Q: The target is a DUF1878 domain-containing protein from Bacillota: MRHFDELDKRLDYIEFRQELLFENTDLTRLLFEYEIDRKQYKKIMDLMEAYRKKLDNKESVNHGTFETEMFRIVPECHEDYHMCEYIARAFMDEHRWEEVFPALYGDMPKYKFLKSENG

The starting nanobody is: QVQLVESGGGLVQAGGSLRLSCAASGSLDYFSTVGWYRQAPGKQRELVAAIKNNGGTKYGDFVKGRFTISRGNAKNTVYLQMNSLSVEDTAVYYCAAKEPGGFGGGYDYWGQGTQVTVSS

The predicted pose of the binder on its target:
Amino acid sequence: MRHFDELDKRLDYIEFRQELLFENTDLTRLLFEYEIDRKQYKKIMDLMEAYRKKLDNKESVNHGTFETEMFRIVPECHEDYHMCEYIARAFMDEHRWEEVFPALYGDMPKYKFLKSENG
Amino acid sequence: QVQLVESGGGLVQAGGSLRLSCAASGSLDYFSTVGWYRQAPGKQRELVAAIKNNGGTKYGDFVKGRFTISRGNAKNTVYLQMNSLSVEDTAVYYCAAKEPGGFGGGYDYWGQGTQVTVSS
Repeated sequence: MRHFDELDKRLDYIEFRQELLFENTDLTRLLFEYEIDRKQYKKIMDLMEAYRKKLDNKESVNHGTFETEMFRIVPECHEDYHMCEYIARAFMDEHRWEEVFPALYGDMPKYKFLKSENG
Repeated sequence: QVQLVESGGGLVQAGGSLRLSCAASGSLDYFSTVGWYRQAPGKQRELVAAIKNNGGTKYGDFVKGRFTISRGNAKNTVYLQMNSLSVEDTAVYYCAAKEPGGFGGGYDYWGQGTQVTVSS
């Protein structure tokens, strides 16, 4: 029984990685490269939805708390702040939870310059 | 999980219009594609319209420009605007959603359907 459960989990992981490669978006490439599995991806989406609800309720959000929660979901990438930032941006670019990235990162100097579109 | 509930069906005269709504119990941003299918008695279920997160749309050949799929402002709703209806459009219409990362055309979640009846 335990051996079959482990095999099923490994097959699910392999299938998920094939699905990511087939879909081939900026987001699925990040998920693939950071070795994020199907369960972790679901939790990341739940986190994005939780932040949408915070914004709908006019609650303040900050990227530090968001990043701490991301590291709980993907502990293998602890302190990889770029992972958190890139994943949230990739959702915005796909028009999924698109208001979350600007709320978390939009006040950072590097994004204010990029958002000015003077370049 | 997410539940999908269709509404807006009913009886309409040929040439008329209906707007179907699909309400999800949660955000449709969880899904890569949301679509409408229909099934008439004795026929197989067929694609009516689908919309991807990036706004891309696809329609069944029988639609011929008469129907439009769109997302609602609330992130839990998809609409199907049906114009110039004919008796051949009589069917049960189903909302369906597909989780991201799939190969096939299979949809993971289905509503219970709403009846559309077009009288001549």

A: Every structure and change in binding described here is a prediction, not a measurement.

Q: The first trial is Y30W in CDR1. The binder's Tyr30 lies against target Lys42, Met45, Asp46, Glu49 and Trp97, hydrogen-bonding to Asp46. Which binds more strongly, variant or parent?

A: The parent, meaning the best design so far, is predicted to, and it stays. Trp30 loses target Asp46 and Glu49, although binder Glu99 gains a salt bridge to target Lys42. The larger ring probably fits less well.

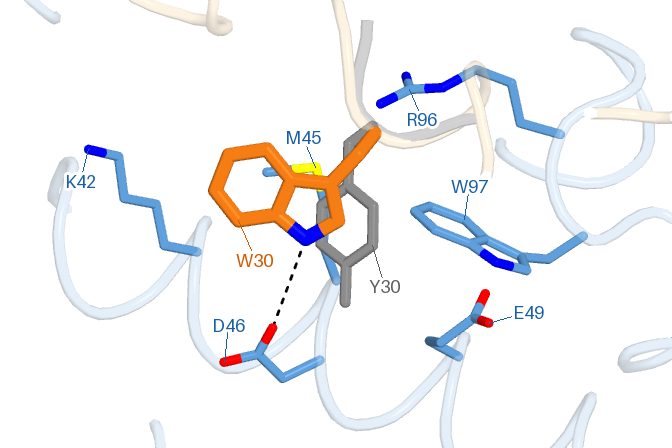
Y30W beside target Lys42, Met45, Asp46 and Trp97, with the old side chain gray, the new one orange and target residues blue. These views use one predicted model apiece and draw its polar contacts as dashes; the text goes by what most predictions agree on, which may be fewer bonds.

Q: Next come N54R in CDR2 and P100Y in CDR3. Asn54 grazes target His95, and Pro100 rests on target Tyr41. Is binding enhanced?

A: No, predicted binding is essentially unaltered, and neither is kept. Arg54 meets target Glu94, Tyr100 reaches target Phe16, Glu19, Arg38 and Tyr41, and binder Lys52 and Gly102 bond to target Glu23. These added contacts don't explain the flat result.

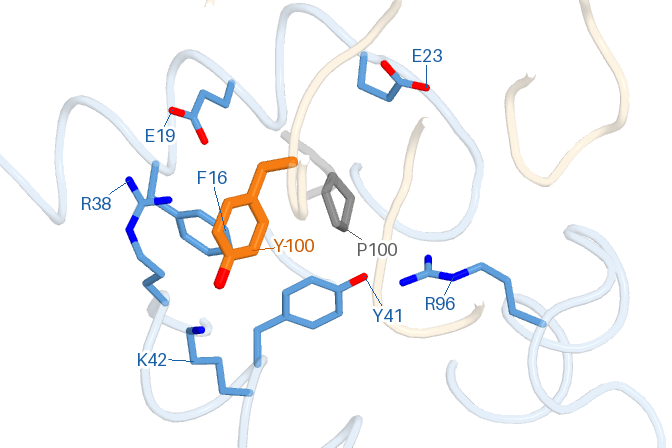
P100Y among target Phe16, Glu19, Arg38 and Tyr41.

Q: S27K and D29S change CDR1. Ser27 hydrogen-bonds to target Arg52. Asp29 forms a salt bridge with that arginine, nestles against target Arg96 and Trp97 with backbone-mediated hydrogen bonds, and lies near target Glu98. Is the variant tighter or looser?

A: Far looser in the prediction, so the parent stays. No reliable pose emerges. Losing the salt bridge while bringing a lysine near target Arg52 could be costly, but the two effects aren't separated.

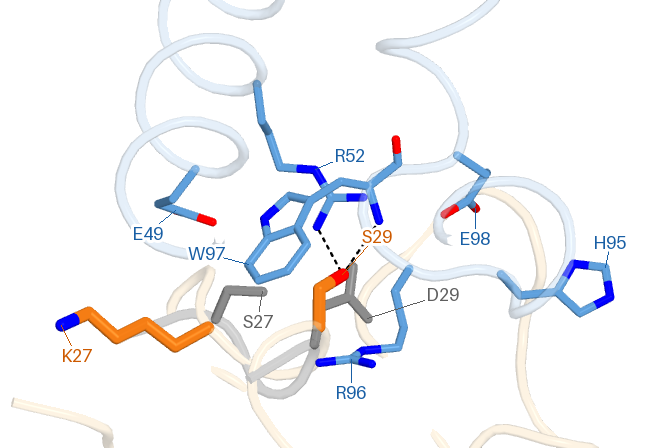
S27K and D29S near target Arg52, Arg96 and Trp97.

Q: Would Y30W with G101N disrupt binding? Tyr30 bonds to target Asp46, and the backbone of Gly101, in CDR3, to target Glu23.

A: Yes, modelled binding weakens, and both are dropped. Asn101 touches target Phe16 in place of the Glu23 bond. Trp30 sheds the same contacts as before, which may be enough to explain the loss.

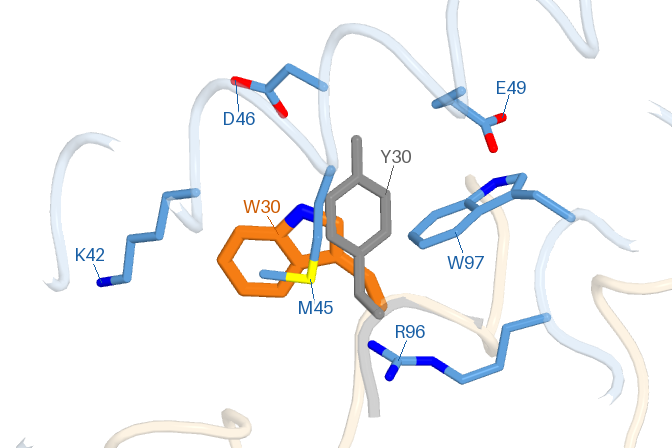
Y30W near target Met45, Asp46, Glu49 and Trp97.

Q: D29F replaces the salt-bridge partner of target Arg52, while F103Y alters a CDR3 ring lying on target Glu19 and Phe22. Is this variant expected to keep, gain or lose binding?

A: It is expected to lose a great deal, and is discarded. Its placement is too uncertain to give contacts. Suspicion falls on removing binder Asp29, the more drastic change, though F103Y may contribute.

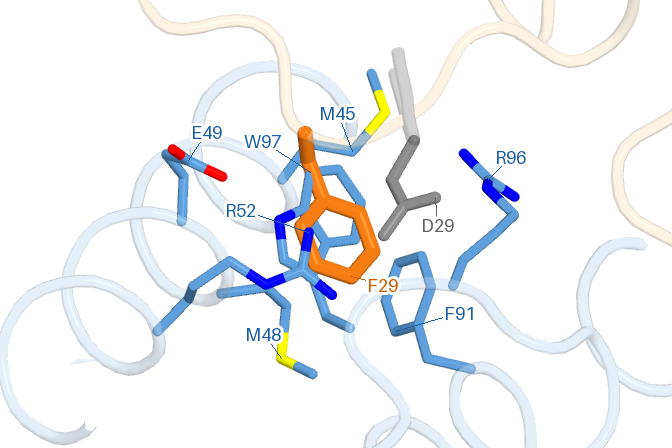
D29F, laid onto the parent's pose, near target Arg52, Arg96 and Trp97.

Q: How does N53S with D108Y look? Asn53 in CDR2 leans on target Arg96, while Asp108 in CDR3 has no stable contact.

A: Promising: predicted binding improves, and this becomes the parent. Ser53 keeps that contact and hydrogen-bonds to the backbone of target Glu94, while Tyr108 finds no lasting partner. A smaller residue at 53 may fit better, but neither mutation can take sole credit.

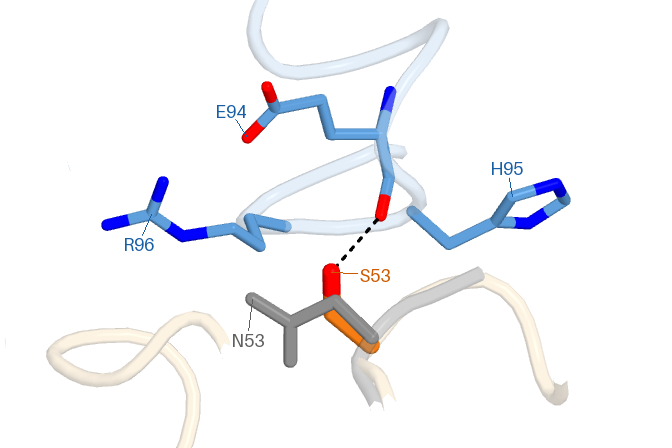
N53S beside target Glu94, His95 and Arg96.

Q: Y30F removes the hydroxyl that bonds to target Asp46, and E99G removes a CDR3 side chain that brushes target Met45. How does the pair rank against the parent?

A: They look equivalent in the prediction, so the parent stays. Phe30 holds target Met45, Glu49 and Trp97, and Gly99 makes no consistent contact. The ring at 30 seems to matter more than its hydroxyl.

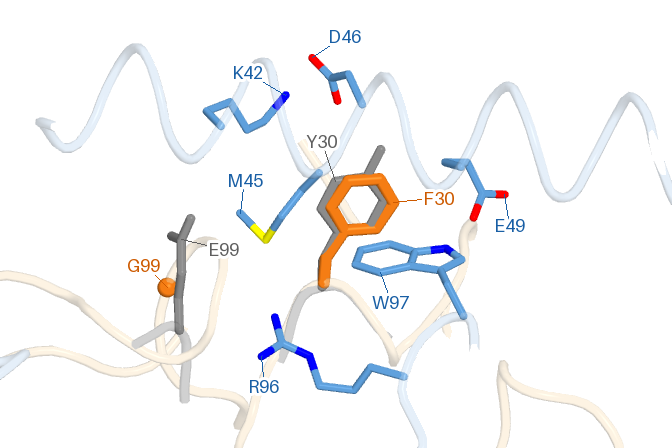
Y30F and E99G near target Met45, Asp46 and Trp97.

Q: Does S53N with F103R enhance binding? Ser53 contacts target Glu94 and Arg96, and in this parent Phe103 rests on target Asp12.

A: No, computed binding is diminished, and neither is kept. Asn53 loses the bond to target Glu94, and Arg103 only skims target Glu15. Either the bulkier residue at 53 or the lost ring could be responsible.

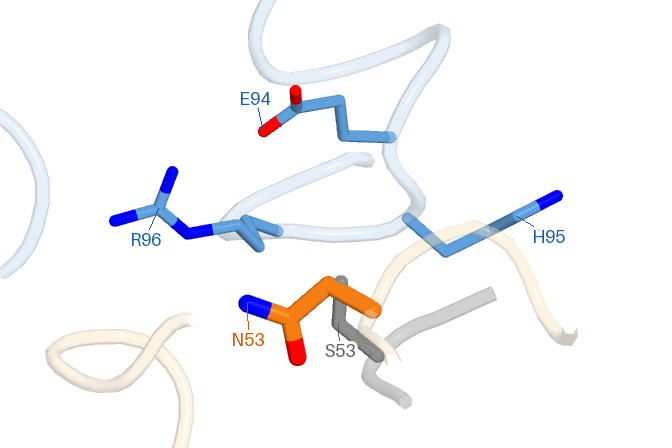
S53N beside target Glu94, His95 and Arg96.

Q: S53A alone removes the hydroxyl that bonds to target Glu94. Tighter or looser?

A: Neither; predicted affinity matches the parent, which keeps Ser53. Ala53 still touches target Arg96, so the hydrogen bond appears dispensable, and small size may be what counts.

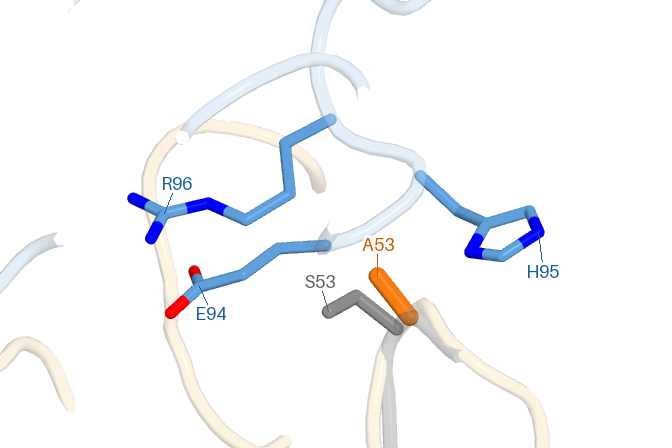
S53A beside target Glu94, His95 and Arg96.

Q: Would Y30K disrupt binding? It replaces the ring lying against target Lys42, Met45, Glu49 and Trp97.

A: Yes, severely in the prediction, so Tyr30 stays. The variant has no dependable pose. Despite the acidic residues nearby, a flexible, charged chain probably cannot replace a ring against methionine and tryptophan.

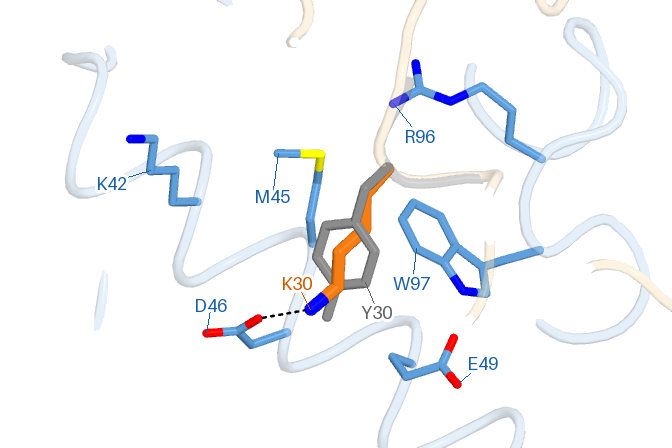
Y30K near target Lys42, Met45, Glu49 and Trp97.

Q: Now S27G with D29I. Here Ser27 lightly touches target Glu49, Arg52 and Trp97, while Asp29 still engages target Arg52, Arg96 and Trp97. Is binding kept, gained or lost?

A: A large loss is predicted, and both are dropped. Gly27 has no stable contact. Ile29 stays against target Arg96 and Trp97 but lacks the Arg52 salt bridge and the bond to Trp97's backbone. Binder Gly101 also loses a bond to target Arg38. Every variant lacking Asp29 fares badly, suggesting its carboxylate matters, though it never changes alone.

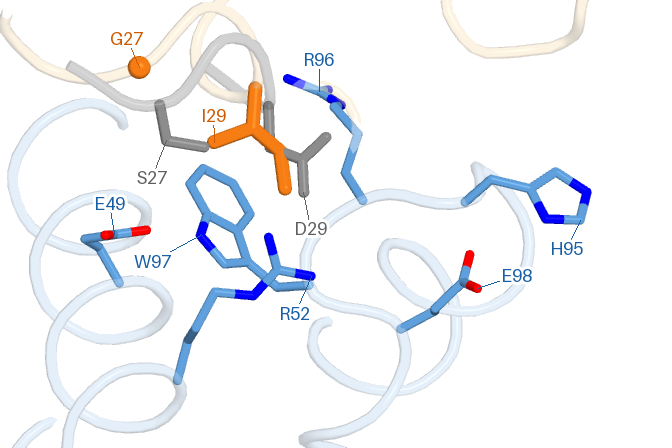
S27G and D29I near target Arg52, Arg96 and Trp97.

Q: How does P100Y look by itself? In this parent, Pro100 rests on target Glu23.

A: Very promising: predicted binding improves greatly, making this the new parent. Tyr100 settles among target Phe16, Glu19, Leu20, Thr28 and Tyr41, hydrogen-bonding to target Glu19 and Arg38. It seems to fill a partly hydrophobic site that proline cannot, and nearby backbone bonds rearrange too. Its earlier flat result may reflect the accompanying N54R or the absence of N53S and D108Y.

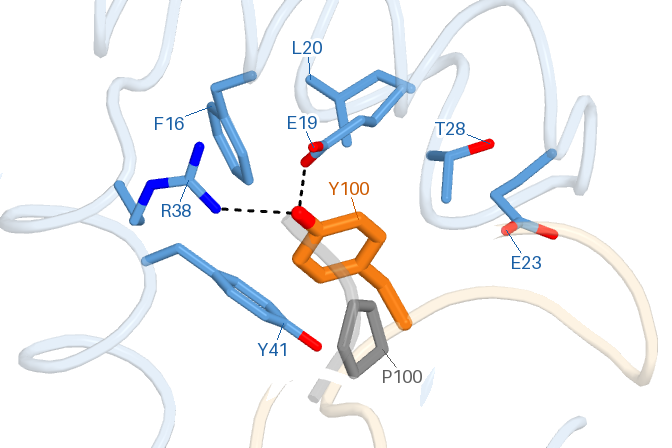
P100Y among target Phe16, Glu19, Leu20, Arg38 and Tyr41.

Q: Next is E99V. Glu99 now forms a salt bridge with target Lys42, touches target Met45, and bonds through its backbone to target Tyr41 and Arg96. Which is stronger, variant or parent?

A: Neither, as modelled, so Glu99 stays. Val99 keeps the backbone bonds and lies against target Tyr41 and Met45. The salt bridge seems optional, or the new packing offsets its loss.

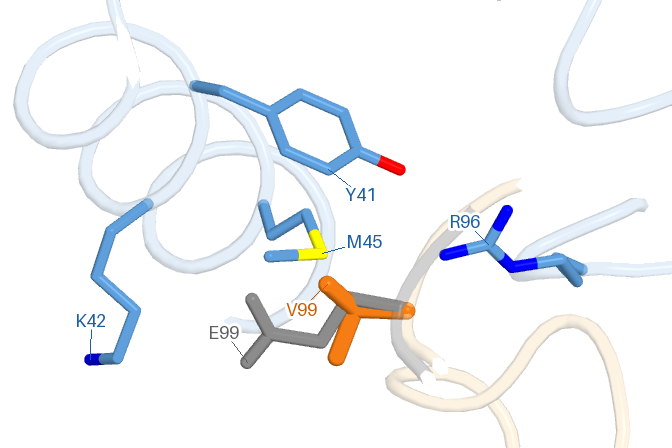
E99V near target Tyr41, Lys42, Met45 and Arg96.

Q: Is binding enhanced by Y100F with G104S? Tyr100 bonds to target Glu19 and Arg38, and Gly104 in CDR3 grazes target Phe22 and Glu23.

A: No, it is predicted to diminish, and the parent stays. Phe100 keeps the packing and adds target Glu23 but loses the hydrogen bonds, while Ser104 rests on target Phe22. The missing hydroxyl is a plausible cause, though this pair doesn't isolate it.

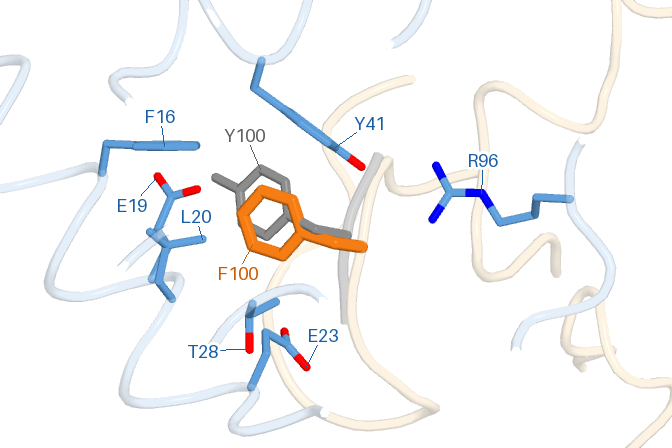
Y100F among target Phe16, Glu19, Glu23 and Tyr41.

Q: N54S shortens a side chain that now lies against target His95. Is the variant tighter or looser?

A: Neither; computed affinity matches the parent, and Asn54 stays. Ser54 trades that contact for a backbone-to-backbone bond with target Glu94, suggesting some tolerance here.

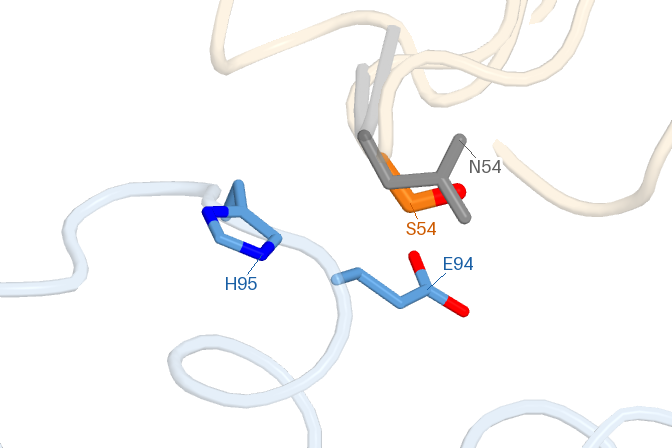
N54S beside target Glu94 and His95.

Q: Would Y100F alone disrupt binding? It removes the hydroxyl that reaches target Glu19 and Arg38.

A: Yes, predicted binding weakens, so Tyr100 stays. Phe100 again keeps the packing without the hydrogen bonds. With no second mutation involved, this points to the hydroxyl as a contributor.

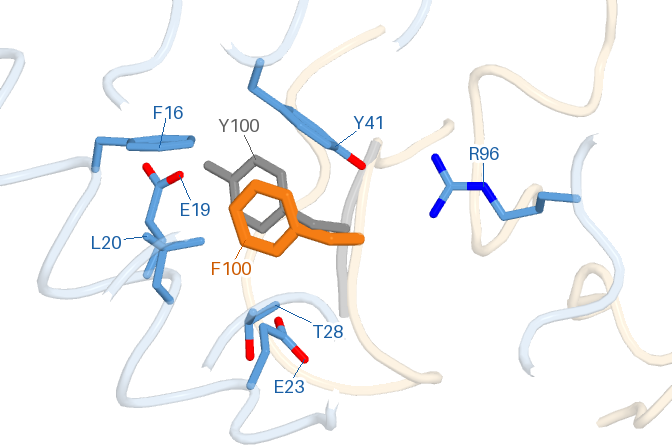
Y100F among target Phe16, Glu19, Leu20 and Tyr41.

Q: Which design is best overall?

A: The one carrying N53S, P100Y and D108Y, predicted to bind far better than the start, with a confidently modelled interface: QVQLVESGGGLVQAGGSLRLSCAASGSLDYFSTVGWYRQAPGKQRELVAAIKSNGGTKYGDFVKGRFTISRGNAKNTVYLQMNSLSVEDTAVYYCAAKEYGGFGGGYYYWGQGTQVTVSS

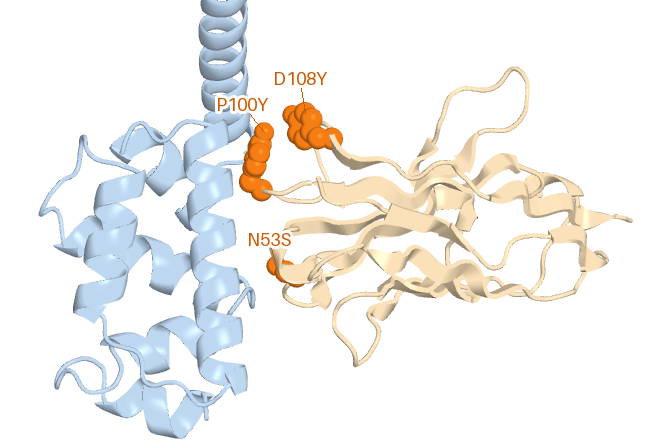
The final complex, with the target pale blue, the binder pale orange and the side chains from N53S, P100Y and D108Y as orange spheres.

Q: What does this target want from a binder?

A: The predictions favor three anchors. At binder position 100 they favor tyrosine, its ring among target Phe16, Leu20 and Tyr41 and its hydroxyl reaching Glu19 and Arg38. At 30 they favor tyrosine, or apparently phenylalanine, against target Met45 and Trp97. At 29 they favor aspartate facing target Arg52, though that evidence comes from paired mutations.

Around these, serine or alanine suits binder position 53, and positions 54 and 99 tolerate some change. Binder Tyr108 bonds to target Glu19 in the final model, but its separate contribution is unknown. The predictions argue against replacing Asp29, putting tryptophan or lysine at 30, or removing the hydroxyl of Tyr100.